Researcher: The target is an ANTAR domain-containing protein from Aneurinibacillus danicus, possibly just one domain of it: MDMTKEIHQLKIRLKERKVIDKAKEILAELKNISLAEAYQMLRLKAMSDRQSIETVSRSIVTAYDLIQIEKGKSKNHS

The starting binder is a nanobody: QVQLVESGGGLVQAGGSLTLSCVASGRIESILAFGWFRQAPGKEREFVAAIITAISLGNYADSVKGRFTISRDDAKNTVYLQMNSLKPEETAVYYCAAYWLRPDGTRLRPLSYWGQGTQVTVSS

The predicted pose of the binder on its target:
Amino acid sequence: MDMTKEIHQLKIRLKERKVIDKAKEILAELKNISLAEAYQMLRLKAMSDRQSIETVSRSIVTAYDLIQIEKGKSKNHS
Amino acid sequence: QVQLVESGGGLVQAGGSLTLSCVASGRIESILAFGWFRQAPGKEREFVAAIITAISLGNYADSVKGRFTISRDDAKNTVYLQMNSLKPEETAVYYCAAYWLRPDGTRLRPLSYWGQGTQVTVSS
Repeated sequence: MDMTKEIHQLKIRLKERKVIDKAKEILAELKNISLAEAYQMLRLKAMSDRQSIETVSRSIVTAYDLIQIEKGKSKNHS
Repeated sequence: QVQLVESGGGLVQAGGSLTLSCVASGRIESILAFGWFRQAPGKEREFVAAIITAISLGNYADSVKGRFTISRDDAKNTVYLQMNSLKPEETAVYYCAAYWLRPDGTRLRPLSYWGQGTQVTVSS
């Protein structure tokens, strides 16, 4: 396998994992559950919708970011 | 185009409860979240609660957390705000709003759709 192709695929996988990780953190905070439980919710939702975990996660992250803009930044990672 | 219609406002005693409804119609499939906002006379409009439609995930202002609950009936395209233990300072016009993403996904249009508002009055 070409090393350039391998590096590109690794970058894609890293970007996908970053959005999934953020969605897990959002779910865990808002539902007061563990990261493992949050991942299971994402996985079950993705299966139910016949979509990737990344697609479900991106929808959640995008909506959350829009809400935070309106909410003001009084609470973050505290 | 999306239209939002609020209802359920009224007069309630301090400590009481009230349920607001927001019925959404039109091109609602691109809506990522619904929000509730309020504006008291002489004050800026402030965020109360929002619900992320993909997984029905509620998000609240600190001042209402634990007392207010946002929910959604997917079949009716209706968003609810259950308000418990109401305080006189929560007297305001309450607005429903929609967080919309353009179909191509490249541009965010926060709160492009607003209802006309419903008055909530909490007497002491």

How does it sit?

Modeller: Every structure and effect on binding here is a computed prediction, not a measurement. Numbering runs sequentially along each chain. The nanobody lies against the target's helices, with its Ala33, Phe47, Ala50, Ile52, Asn59 and Tyr99 gathered around target Ile67. In CDR2, Ile55 and Leu57 reach target Leu27, while CDR3 covers target Leu66.

Researcher: The first round is I52F/G58I, in CDR2. Ile52 touches target Ile60, Ala63, Tyr64 and Ile67, and Gly58 grazes target Leu30. What does this do to binding?

Modeller: It is predicted to impair it. Both new residues keep the same partners, and binder Ser56 gains a backbone hydrogen bond to target Lys31. The contacts don't explain the loss.

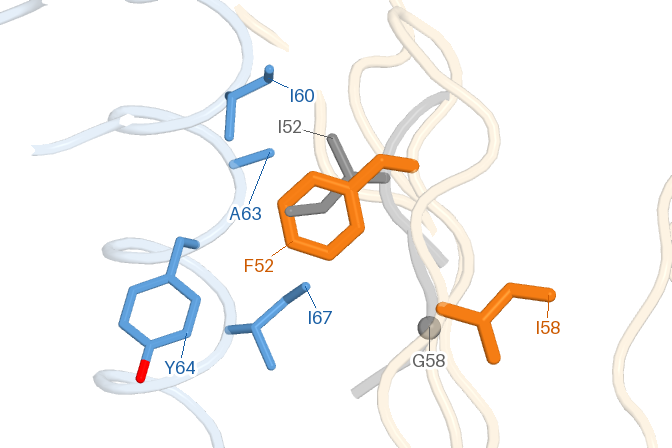
I52F/G58I beside target Ile60, Ala63, Tyr64 and Ile67, with old side chains gray, new ones orange and target residues blue. In every panel, a dashed line is a polar contact in that particular model; the text follows the consensus of the predictions, so the two can differ.

Researcher: Take A33Q/N59E. Ala33 in CDR1 touches target Ile67. Asn59 in CDR2 touches target Leu30 and Ile67 and hydrogen-bonds to Lys71. Does this variant hold on as well?

Modeller: No, less well in the prediction. Gln33 adds target Ala63, and Glu59 forms a salt bridge with Lys71 but loses Leu30. Polar groups may suit this greasy patch poorly, though neither swap can be singled out.

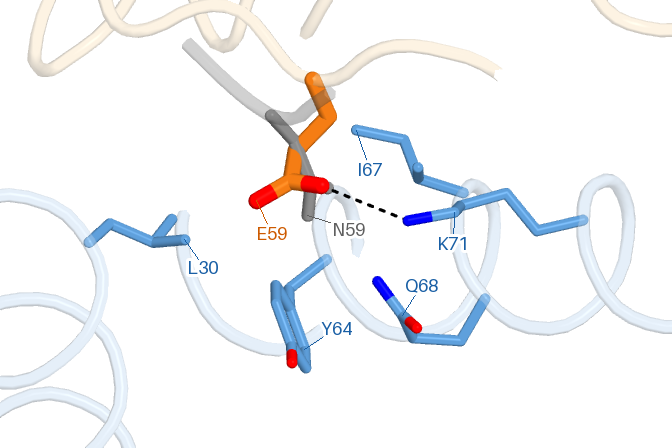
N59E with target Leu30, Tyr64, Ile67 and Lys71.

Researcher: A54V/N59L changes Asn59 again, along with CDR2's Ala54, whose backbone hydrogen-bonds to target Lys45. Tighter or looser?

Modeller: Tighter, as modelled, so this becomes the parent sequence. Val54 keeps that bond and adds target Ser59 and Ile60. Leu59 gives up the Lys71 bond but lies against Leu30, Tyr64 and Ile67. Burying more nonpolar surface probably helps, through either swap or both.

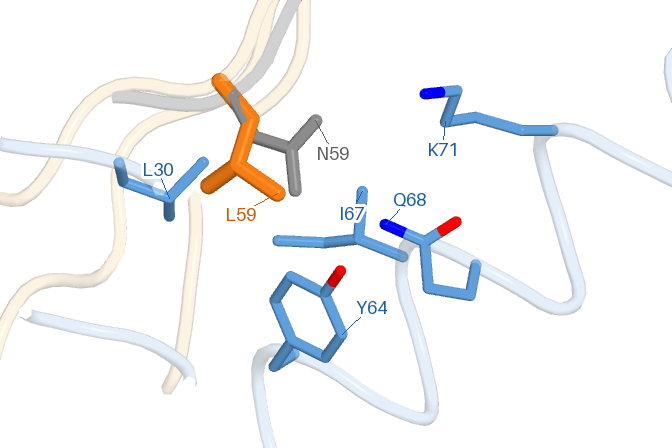
N59L with target Leu30, Tyr64, Ile67 and Lys71.

Researcher: In this parent sequence, Ile52 touches target Ala63, Tyr64 and Ile67. Is binding better after I52L?

Modeller: No, it's predicted to be worse. Leu52 reaches target Ile60 and keeps Ala63, but loses Tyr64 and Ile67. The residues are equal in size, so isoleucine's branching near the backbone probably fits better.

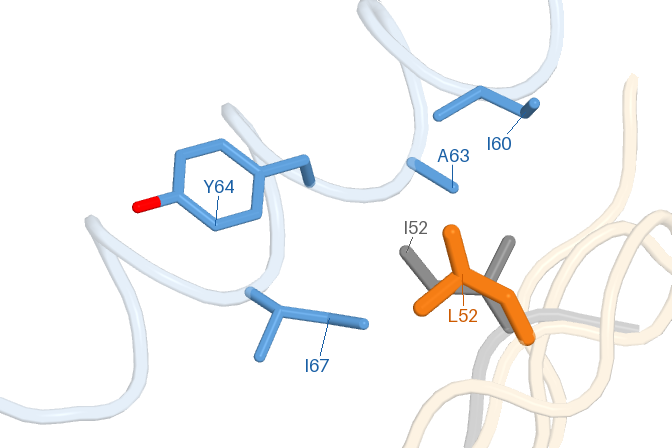
I52L with target Ile60, Ala63, Tyr64 and Ile67.

Researcher: Ala50 in CDR2 rests on target Ile67, and Arg107 in CDR3 on target Leu66. Does A50I/R107K damage the interface?

Modeller: Yes, predicted binding suffers badly. No reliable bound arrangement emerges, so there are no contacts to read. Isoleucine may crowd a space that alanine fits, but the swaps come together.

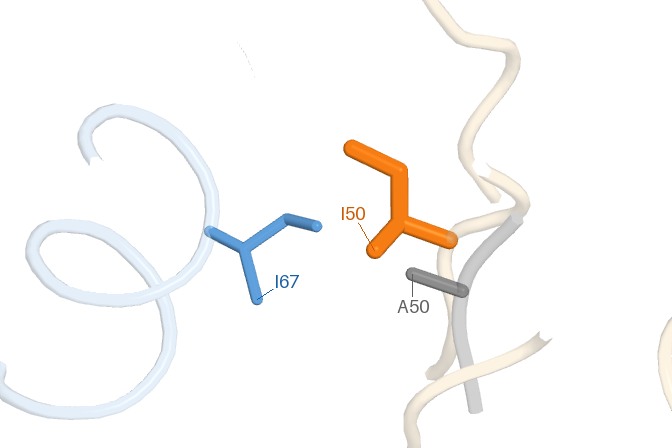
A50I with target Ile67.

Researcher: What does R107H do alone, at that same contact with target Leu66?

Modeller: It leaves predicted binding about unchanged, and the parent sequence stays. His107 has no lasting contact with the target, which suggests that the arginine's contact matters little.

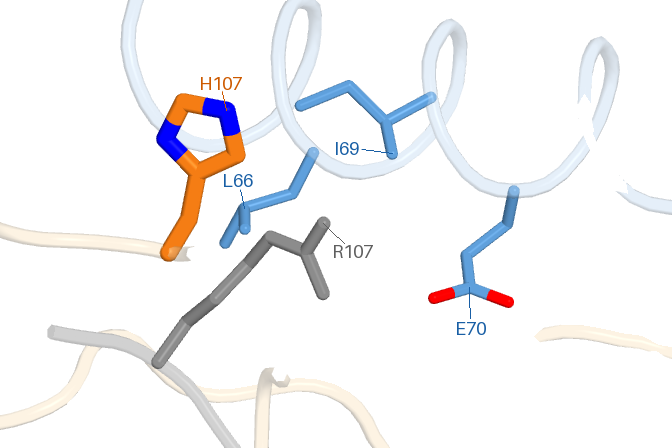
R107H with target Leu66, Ile69 and Glu70.

Researcher: Now L57H/G58E. Leu57 touches target Leu27, Leu30 and Lys31, while Gly58 skims Leu30. Does it hold on as well?

Modeller: No, it's expected to hold far less well. His57 keeps only Leu30, Glu58 makes no stable contact, and binder Leu59 loses target Leu30 and Tyr64. Two polar residues probably unsettle the loop's hydrophobic packing.

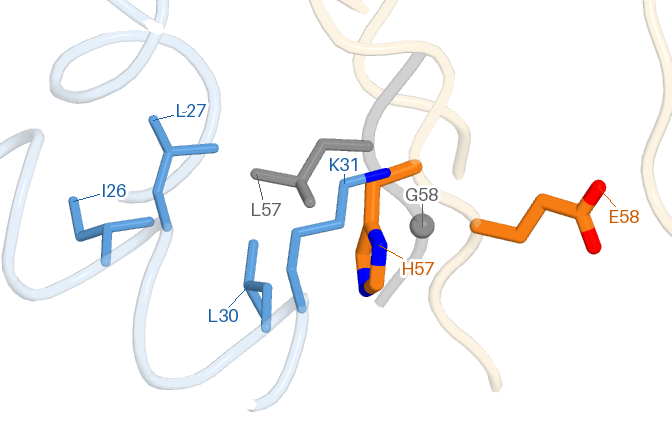
L57H/G58E with target Leu27, Leu30 and Lys31.

Researcher: V54D/R107G replaces Val54, which meets target Lys45, Ser59 and Ile60, and Arg107, on target Leu66. Tighter or looser?

Modeller: Much looser, by prediction. Asp54 loses valine's contacts and sits near target Asp49, while Gly107 has no steady partner. Repulsion between the aspartates is a plausible cause, though glycine could also loosen CDR3.

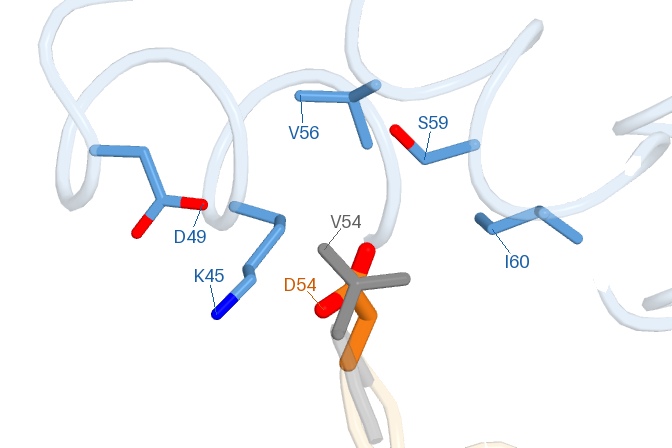
V54D with target Lys45, Asp49, Ser59 and Ile60.

Researcher: Gly58 only brushes target Leu30, and Trp100 in CDR3 has no consistent target contact. Is binding better after G58R/W100Q?

Modeller: Yes, predicted binding improves, and this is the new parent sequence. Arg58 still only brushes Leu30, and Gln100 has no regular partner. In the framework, however, binder Arg45 gains a salt bridge with target Glu70 and a backbone hydrogen bond to Ser74, and binder Glu44 meets target His77. The benefit may be indirect, and I can't assign it to one swap.

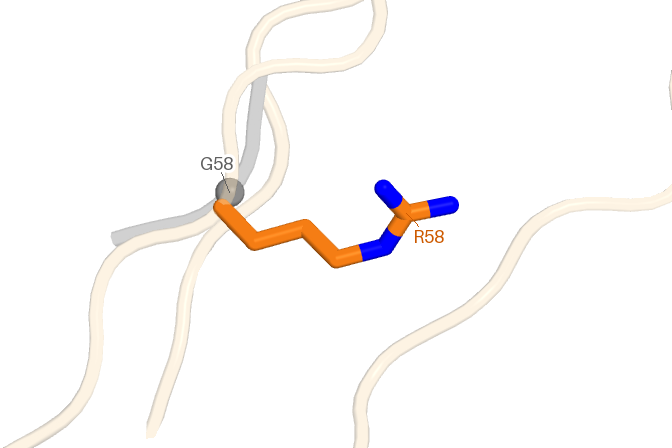
G58R, with no target residue close enough to be drawn.

Researcher: Does A50V, at the alanine resting on target Ile67, damage the interface?

Modeller: Yes, severely in the prediction. Val50 still touches Ile67, but binder Phe47 loses it, and binder Tyr99 loses target Leu66. Even two extra methyl groups seem to push neighbouring contacts apart.

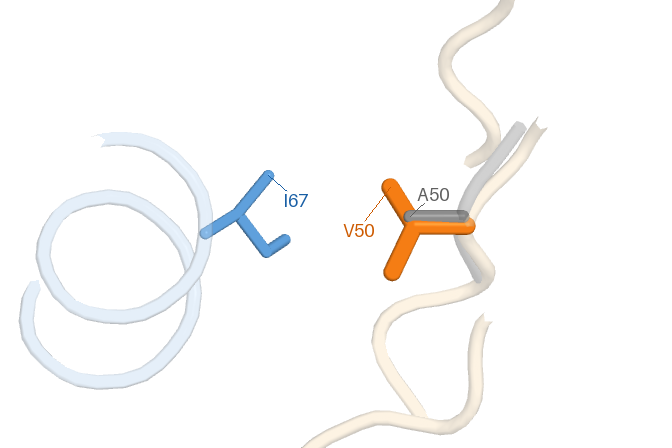
A50V with target Ile67.

Researcher: What does A50W do at that same Ile67 contact?

Modeller: It greatly impairs modelled binding. Trp50 touches target Ile67 and Glu70, and binder Tyr99 gains a hydrogen bond to Glu70, but the Glu44 and Arg45 framework contacts vanish. Extra bulk probably stops the nanobody seating closely.

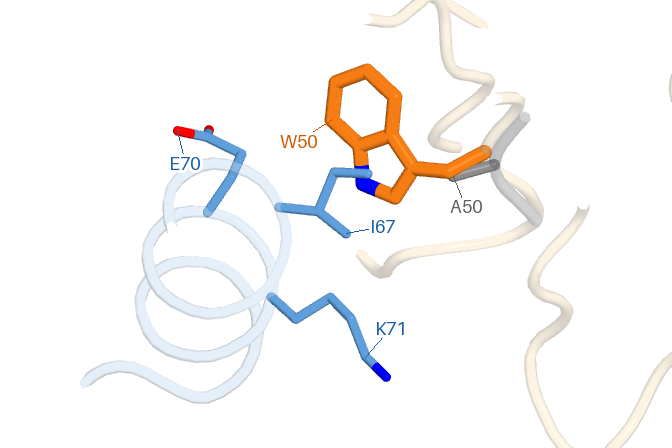
A50W with target Ile67, Glu70 and Lys71.

Researcher: L57W replaces the leucine against target Leu27, Leu30 and Lys31. Does it hold on as well?

Modeller: No, the predicted hold is far weaker. Trp57 keeps Leu30 and Lys31 but misses Leu27, and binder Ile52 loses target Ile67. Like histidine, this ring seems unable to reach in where leucine does.

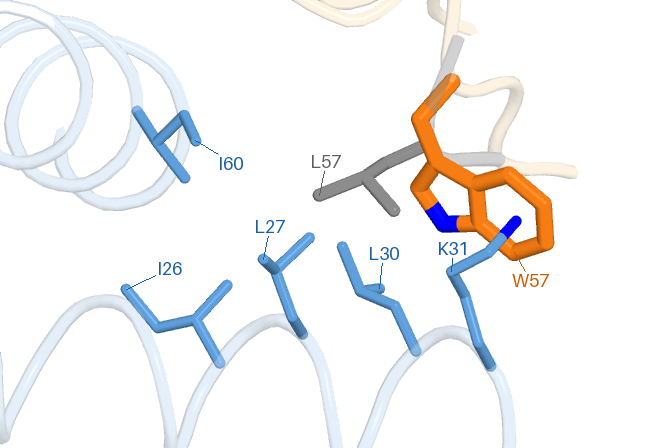
L57W with target Leu27, Leu30, Lys31 and Ile60.

Researcher: Consider L32Y/L101T. Leu32 in CDR1 touches target Thr62 and Ala63, and Leu101 in CDR3 also touches Thr62. Tighter or looser?

Modeller: Far looser, as computed. Tyr32 shifts to Ala63 and Leu66, and Thr101 has no lasting contact, so neither covers Thr62. Binder Ala33 loses target Ile67, and the Arg45 salt bridge breaks. The two leucines may form a cap that either swap could disturb.

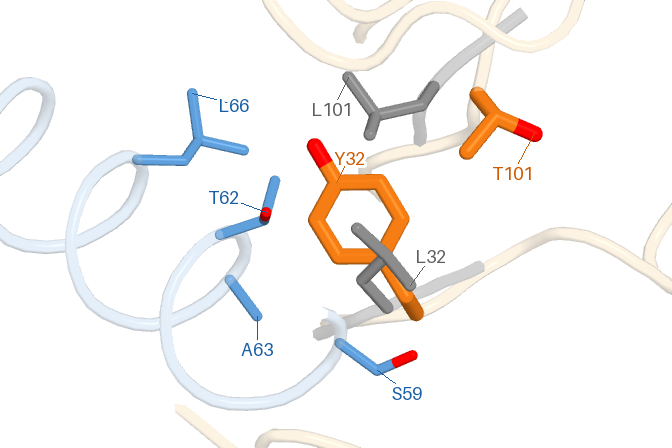
L32Y/L101T with target Thr62, Ala63 and Leu66.

Researcher: L57F/P110T changes Leu57, on target Leu27, Leu30 and Lys31, and CDR3's Pro110, on target Leu66. Is binding better?

Modeller: No, it's predicted to be much worse. Thr110 keeps Leu66, but Phe57 misses Leu27, and binder Leu59 loses target Tyr64. That fits the other rings at 57, although losing proline's rigidity may contribute.

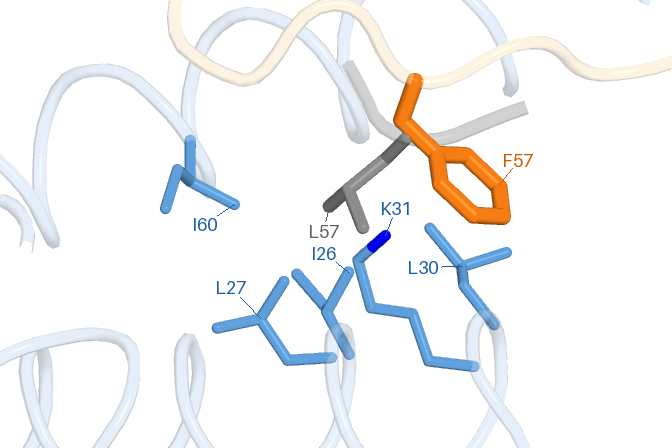
L57F with target Leu27, Leu30, Lys31 and Ile60.

Researcher: Ala50 rests on target Ile67, and Arg58 grazes target Leu30. Does A50W/R58M damage the interface?

Modeller: Yes, predicted binding suffers heavily. Met58 remains peripheral, Trp50 again reaches target Glu70, and binder Phe47 loses Ile67. Tryptophan alone already carries a large predicted penalty, and methionine doesn't rescue it.

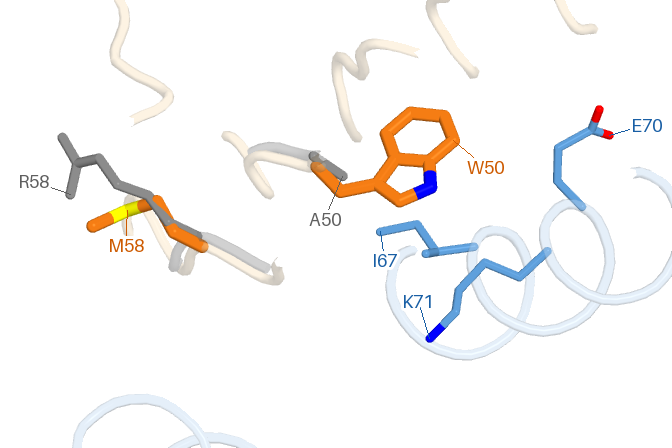
A50W/R58M with target Ile67, Glu70 and Lys71.

Researcher: Ile55 in CDR2 touches target Leu27, Met41, Lys45 and Ile60. What does I55L do?

Modeller: It enhances predicted binding and is carried forward. Leu55 keeps only Leu27 and Lys45, while binder Val54 trades its backbone bond to Lys45 for packing against it. The loop may settle more comfortably, but the contacts don't clearly explain the gain.

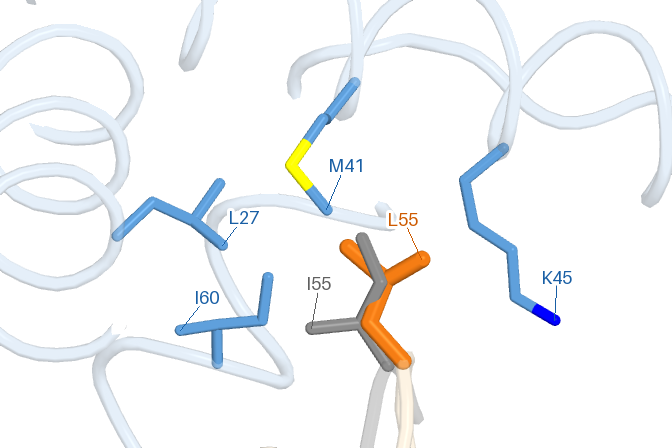
I55L with target Leu27, Met41, Lys45 and Ile60.

Researcher: Which design is best overall?

Modeller: That one, carrying A54V/I55L/G58R/N59L/W100Q. It has a confidently modelled interface and is predicted to bind far better than the start. Its sequence is: QVQLVESGGGLVQAGGSLTLSCVASGRIESILAFGWFRQAPGKEREFVAAIITVLSLRLYADSVKGRFTISRDDAKNTVYLQMNSLKPEETAVYYCAAYQLRPDGTRLRPLSYWGQGTQVTVSS

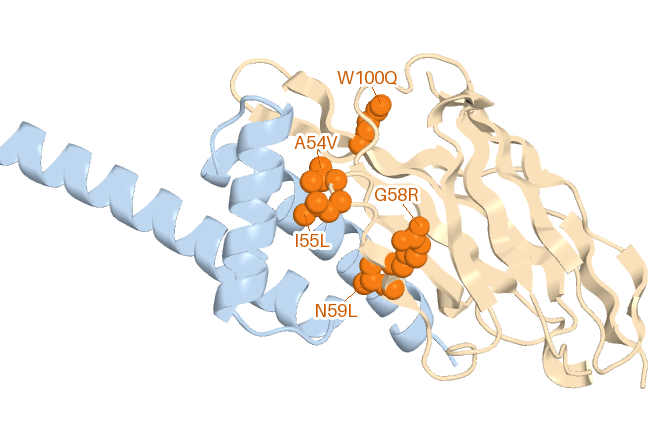
The final complex, with the target pale blue, the binder pale orange and side chains that differ from the start as orange spheres.

Researcher: So what does this target want from a binder?

Modeller: The predictions favor a close, mostly hydrophobic fit around target Ile67. On the binder, that means a small alanine at 50 and isoleucine at 52, flanked by Ala33, Phe47 and Tyr99. They favor aliphatic side chains along CDR2, with Val54, Leu55, Leu57 and Leu59 covering target Leu27, Leu30, Lys45, Ile60 and Tyr64. Binder Leu32 and Leu101 cover target Thr62, Pro110 covers Leu66, and Arg45 pairs with Glu70. Arg58 and Gln100 are favored as a pair despite little direct contact, and position 107 tolerates histidine.

They argue against anything larger than alanine at 50 and against rings at 57. With less certainty, because the swaps come in pairs, they also disfavor acidic residues at 54, 58 and 59. Shape appears to matter more than extra bulk or an added polar bond.